The target was an AraC/XylS-type helix-turn-helix domain protein from an unclassified Prevotella.

Target sequence: MMTSTLQIQMDNARTFIHHNYQRMPSLHRLALLVGTNECTLKRCFKQSFGTTVFGYLFNLRMEMAVQLLCNTDEPVSTIGYHLGYEHQSHFCTAFKRKYGVSPSLFRDQQNKAVASA

Starting binder, a 75-residue minibinder: SSLPKALKPKAEASMKELGKLSKEDALIVIEGFYTEVFEVQEMVKKSGVDDKEAKKAIDEMLDILDDNYEKVKQQ

In silico complex, binder last:
């Protein structure tokens, strides 16, 4: 069971990830920034959100990628860069492993689905 | 479910081999395992069964992946 202080600290850690997903600090540094220690952060973050800090970061980047692909005309390379991927190939591989198709094919499929509705 | 029990040794073995890969390739491998673990986690949630062994295996895999992700990023 988590105290209200721990819940606030975990919410602050989540908020930090949403503002710093392009370049994250170490787990130790993140724990200090939200007022706790690394051991407590790891345990309580999982309890609060069902995943670890870097697992959360990965999911967030992939979800943002979907939104950018569907809602903007930004090139795939630009999207990868904005999400903190140094190389387009890394972004495309991660995206394809998660969603089963490349980012460009995903966008094409979404554009066709919207046009049919 | 047997999926978390089968996936965990595979993840552990792959993490031992990360030193043979470039930083970028190591991150790609780790991110591939995040995807597999999250798919398994979702299947366990949808089953409606409180499978304590599956949940523990998932938790342990996520910790292993986070520890290795941080190590690789610091290279």
């Amino acid at each position: 069971m988590m105290t209200s202080t721990l819940q606030i600290q975990m919410d602050n850690a989540r908020t930090f990830i949403h503002h710093n997903y392009q370049r994250m600090p170490s787990l130790h540094r993140l724990a200090l920034l939200v007022g706790t220690n690394e051991c407590t952060l790891k345990r309580c973050f999982k309890q609060s959100f069902g995943t670890t800090v870097f697992g959360y970061l990965f999911n967030l980047r992939m979800e943002m990628a979907v939104q950018l692909l569907c809602n903007t005309d930004e090139p795939v390379s630009t999207i990868g860069y904005h999400l903190g991927y140094e190389h387009q190939s890394h972004f495309c591989t991660a995206f394809k492993r998660k969603y089963g198709v490349s980012p460009s094919l995903f966008r094409d499929q979404q554009n066709k689905a919207v046009a049919s509705a | 479910s047997s999926l978390p029990k089968a996936l965990k040794p595979k993840a552990e073995a792959s993490m031992k081999e990360l030193g043979k890969l470039s930083k970028e390739d190591a991150l790609i491998v780790i991110e591939g395992f995040y995807t597999e673990v999250f798919e398994v986690q979702e299947m366990v949630k949808k089953s409606g069964v409180d499978d304590k062994e599956a949940k523990k295996a998932i938790d342990e895999m996520l910790d292993i992946l986070d520890d290795n992700y941080e190590k690789v990023k610091q290279q």

The site ran from a largely uncharged patch at target F54, G55 and F58 to H90 on one side and the lysines K42 and K46 on the other. The binder covered it with its second and third helices. Nothing was measured, and all structures and effects on binding were predicted by a model. Each mutant was compared with its parent, the best design up to that point.

The first mutant combined Y to N at position 34, Q to L at position 41 and D to S at position 66, and was predicted to perform far worse than the parent. It had no reliable pose. In the parent, Y34 had covered target F54, G55 and F58, Q41 had hydrogen-bonded to the target's G50 backbone, and D66 to its T52 and nearby backbone. The loss could not be assigned to any one substitution.

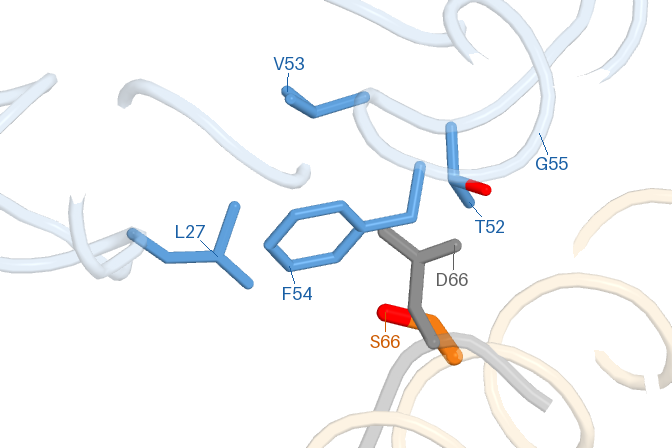
D to S at position 66, overlaid on the parent's pose near target T52, F54 and G55, with the old side chain gray, the new one orange and target residues blue. Here and below, any dashes link polar atoms that lie close in one sampled model; the text follows the consensus of the predictions, so the two can differ.

With Y to P at position 34 alone, predicted binding trailed the parent's by a wide margin. The model could not place this binder with confidence. Proline removed the ring lying on target F54, G55 and F58 and probably also disturbed the second helix.

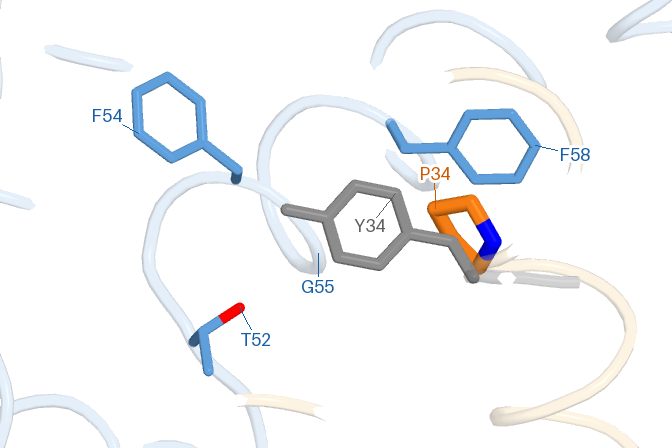
Y to P at position 34, with target F54, G55 and F58.

E to L at position 31 left the modelled grip far looser than before. Leucine still touched target F58 but lost the glutamate's packing and hydrogen bond with H90, suggesting that greasy contact could not replace the polar link.

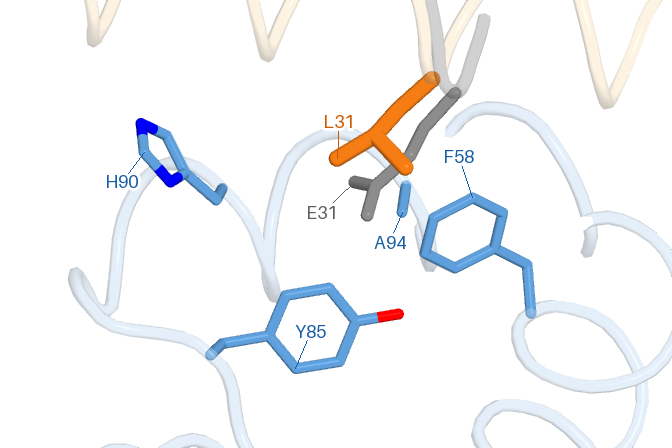
E to L at position 31, with target F58 and H90.

The mutant carrying K to M at position 73 outperformed the parent in predicted binding and took its place. Neither side chain of this third-helix position touched the target steadily. Elsewhere, binder Y34 traded packing on target F54 for a hydrogen bond to T52, and binder D66 gained a salt bridge to target K42, but these shifts did not clearly explain the gain.

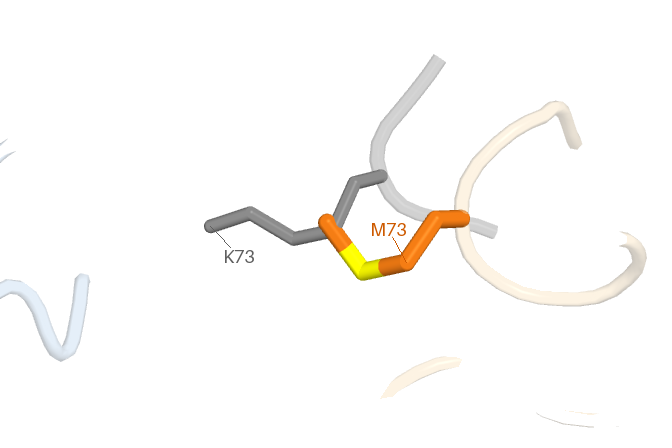
K to M at position 73, with no target residue close enough to draw.

With E to F at position 70, the binder was expected to bind more weakly than the parent. The glutamate had sat near the like charge of target E38, but it also paired with K42 and lay against F54. Phenylalanine touched only target L27, so losing the salt bridge may have outweighed any relief from repulsion.

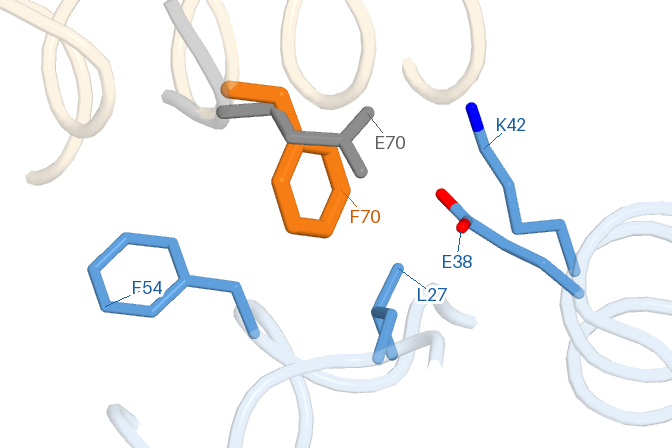
E to F at position 70, with target L27, E38, K42 and F54.

A mutant with Y to S at position 34, D to H at position 59 and D to R at position 66 performed far worse in the model. No dependable pose emerged. It lacked the tyrosine ring and the aspartates that had paired with target K46 and K42, and the arginine may have been repelled by K42. These effects were not separated.

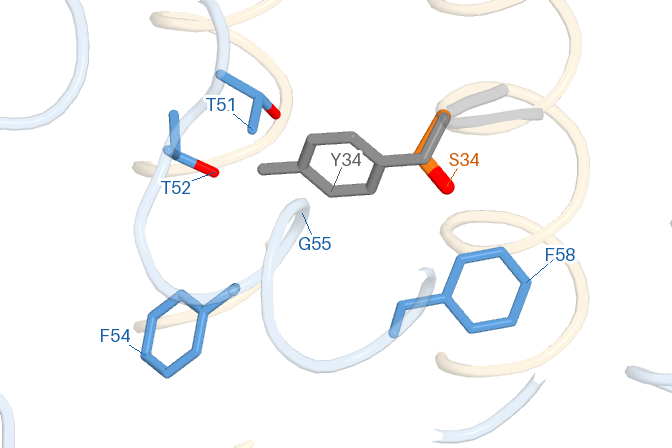
Y to S at position 34, overlaid on the parent's pose near target T52, G55 and F58.

Computed binding with Q to R at position 41 fell short of the parent's. Arginine kept the hydrogen bond to the target's G50 backbone, so the local contact did not explain the drop, though binder D66 lost its salt bridge to target K42.

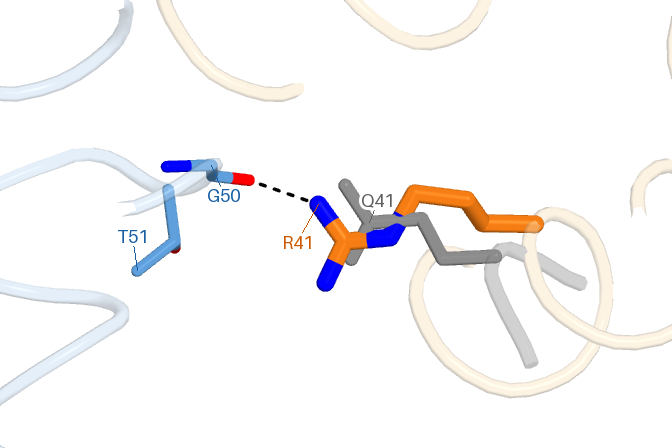
Q to R at position 41, with target G50 and T51.

Y to T at position 34 loosened the predicted grip. Threonine retained contact with target F58 but lost G55 and the hydrogen bond to T52. It was probably too short to cover the surface exposed by the target's glycine.

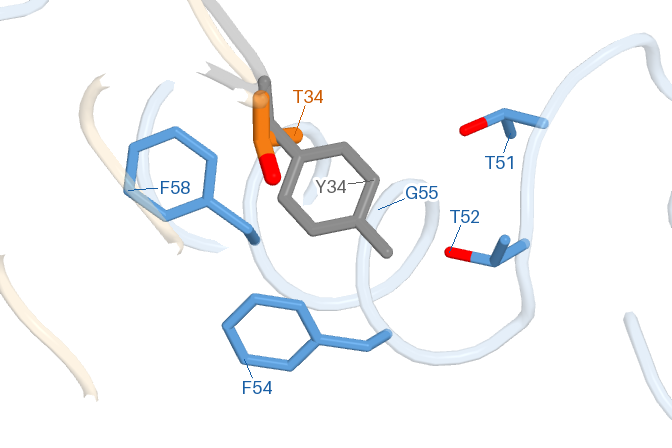
Y to T at position 34, with target T52, G55 and F58.

The mutant with E to Q at position 31 underperformed the parent in the model. Glutamine lay against target F54 and F58 and hydrogen-bonded to Y85 instead of H90. Since leucine had also lost that bond, the carboxylate appeared to matter for engaging the histidine.

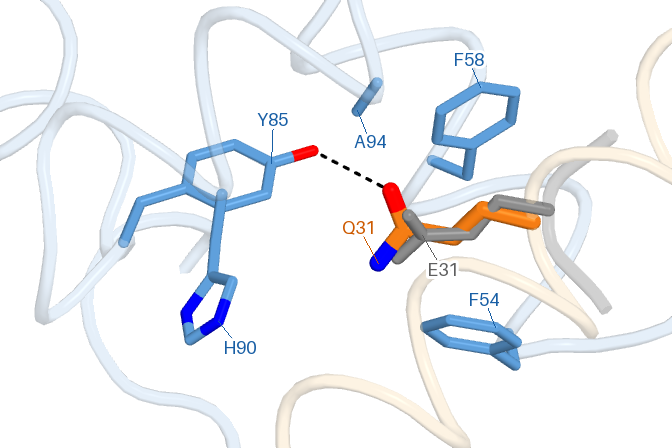
E to Q at position 31, with target F54, F58, Y85 and H90.

F to L at position 38, D to E at position 59 and Y to D at position 69 together gave far weaker predicted binding. The pose was uncertain. Two rings were gone, one from target T51, G55 and N59 and one from F54, and the acid facing K46 was longer. Lost aromatic packing was a plausible but unisolated cause.

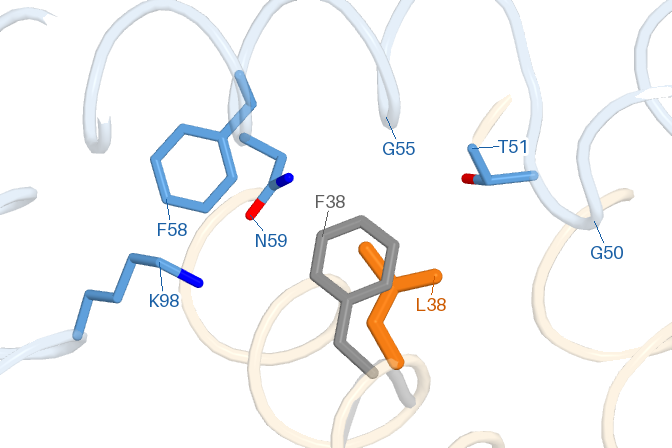
F to L at position 38, overlaid on the parent's pose near target T51, G55 and N59.

With L to F at position 27, the binder was predicted to perform better, and it became the parent. Both side chains rested on target H90, where a flat ring may have fitted the imidazole better. Binder Y34 also regained target F54, and binder I28 recovered a backbone hydrogen bond to target R97, although a few other contacts lapsed.

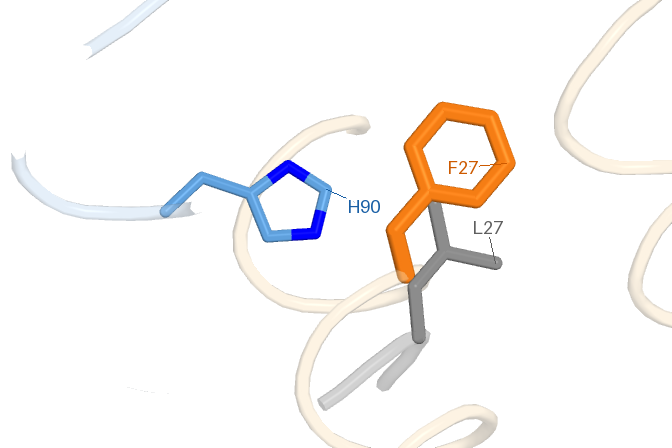
L to F at position 27, with target H90.

For E to K at position 24, Q to R at position 41 and Q to K at position 74 together, predicted binding resembled the parent's. K24 still lay against target H87 and H90 and bonded to S89, R41 kept the bond to target G50, and position 74 only grazed target S26 in either form. The arginine's earlier cost was not evident in this setting.

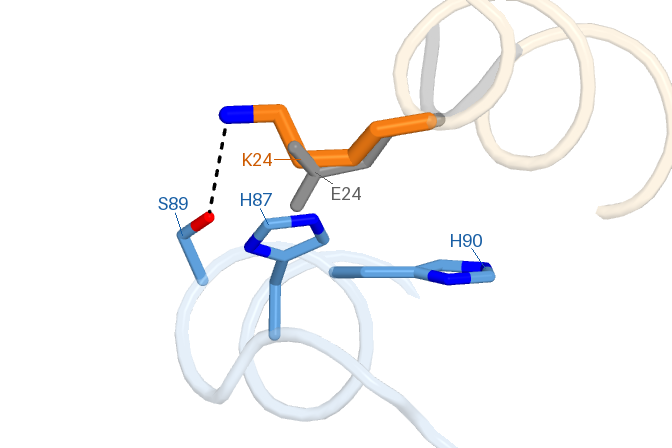
E to K at position 24, with target H87, S89 and H90.

E to K at position 24 on its own left the modelled grip no tighter or looser. Lysine lost a hydrogen bond to the target's H90 backbone but kept the other contacts, suggesting that a long polar side chain of either charge sufficed.

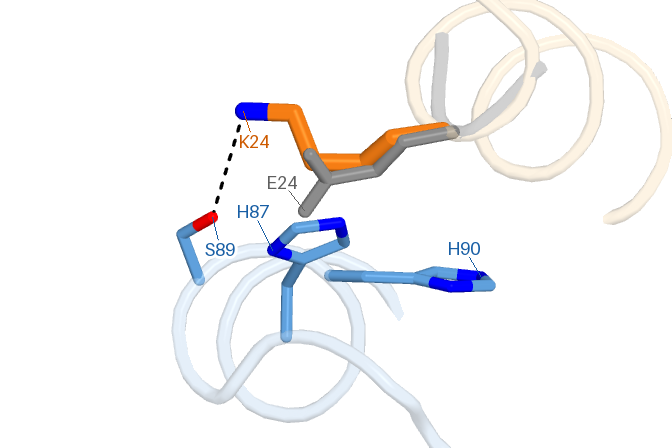
E to K at position 24 as a single substitution, with target H87, S89 and H90.

The mutant carrying S to N at position 1 matched the parent in predicted binding. Neither residue at this terminal loop position made lasting contact with the target.

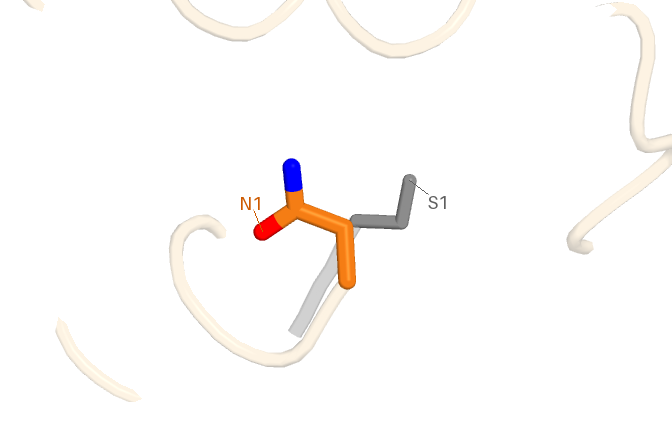
S to N at position 1, with no target residue near enough to show.

With F to Y at position 38, the binder was computed to bind more weakly. Phenylalanine had nestled against target T51, G55 and N59, whereas tyrosine only brushed K98. The spot probably had no room for the added hydroxyl.

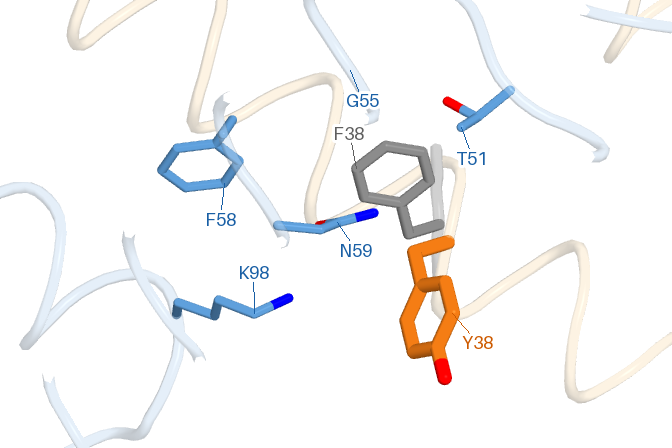
F to Y at position 38, with target T51, G55, N59 and K98.

The mutant with Q to Y at position 41 also performed worse in the model. Tyrosine scarcely reached target G50 and lost the backbone hydrogen bond. The rigid ring may have been unable to aim its donor, though arginine had shown that this bond alone was not enough.

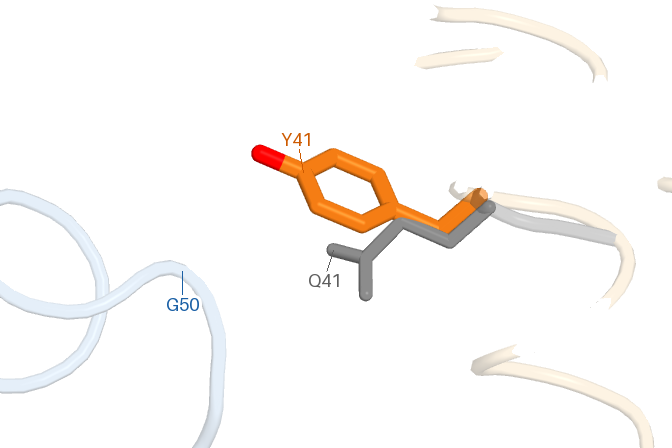
Q to Y at position 41, with target G50.

Predicted binding with E to Q at position 24, E to R at position 31 and E to L at position 70 lagged far behind the parent's. No credible pose was found. The substitutions removed the carboxylates that had bonded to target S89, H90 and the L27 backbone. Earlier single mutants pointed to positions 31 and 70 as the likelier causes.

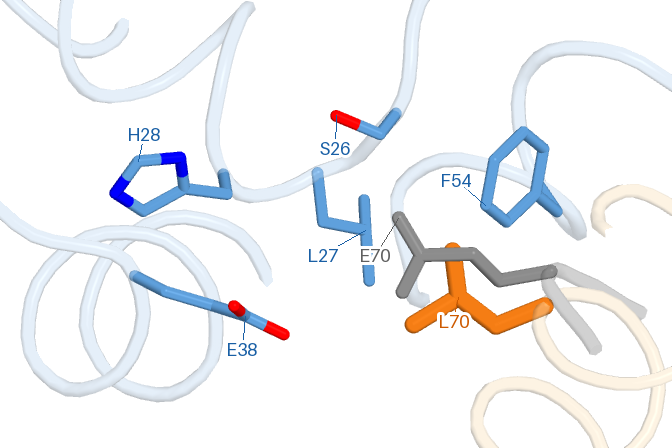
E to L at position 70, overlaid on the parent's pose near target S26, L27, E38 and F54.

P to A at position 9, E to K at position 24 and D to S at position 59 together tightened the predicted grip, and all three were kept. S59 replaced a salt bridge to target K46 with hydrogen bonds, one through backbone, while binder D66 gained bonds to the target's V53 and G55 backbone. A9, like the proline, made no steady contact but may have stabilized the first helix. K24 kept its usual contacts and had been neutral alone, so the gain probably involved position 9 or 59, which were not tested separately.

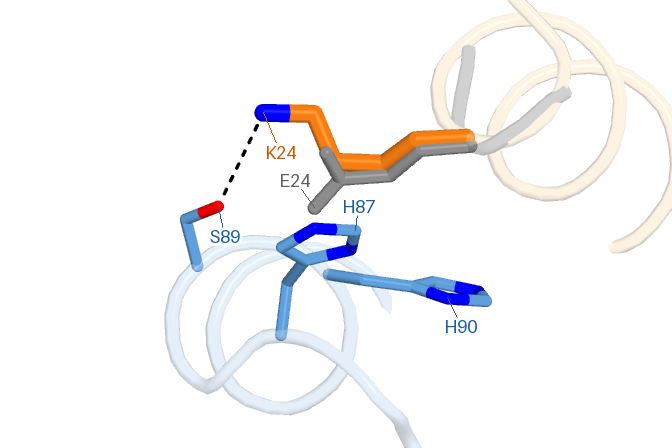
E to K at position 24 in the triple mutant, with target H87, S89 and H90.

This last mutant was the best overall, with a confidently modelled interface and far better predicted binding than the start. It carried A9, K24, F27, S59 and M73, and the methionine now rested on target F54.

Final sequence: SSLPKALKAKAEASMKELGKLSKKDAFIVIEGFYTEVFEVQEMVKKSGVDDKEAKKAISEMLDILDDNYEKVMQQ

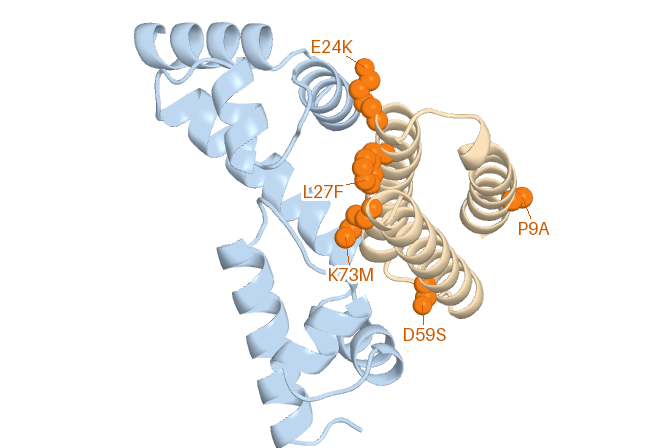
The final complex, with the target pale blue, the binder pale orange and side chains that differ from the start as orange spheres.

The predictions favored an aromatic center, with binder Y34 across target F54, G55 and F58 and binder F38 against target T51, G55 and N59. At target H90, they favored phenylalanine at binder position 27 and glutamate at 31, while position 24 accepted either charge. Glutamine suited position 41, facing the target's G50 backbone, and glutamate was preferred to phenylalanine at 70. The best model also used binder D66 to bind the target's backbone from V53 to G55, and binder D63 and D67 to pair with target K46 and K42, though none of these was changed alone. The predictions argued against small residues or proline at binder position 34, a hydroxyl on the ring at 38, tyrosine or a lone change to arginine at 41, and loss of the acid at 31 or 70.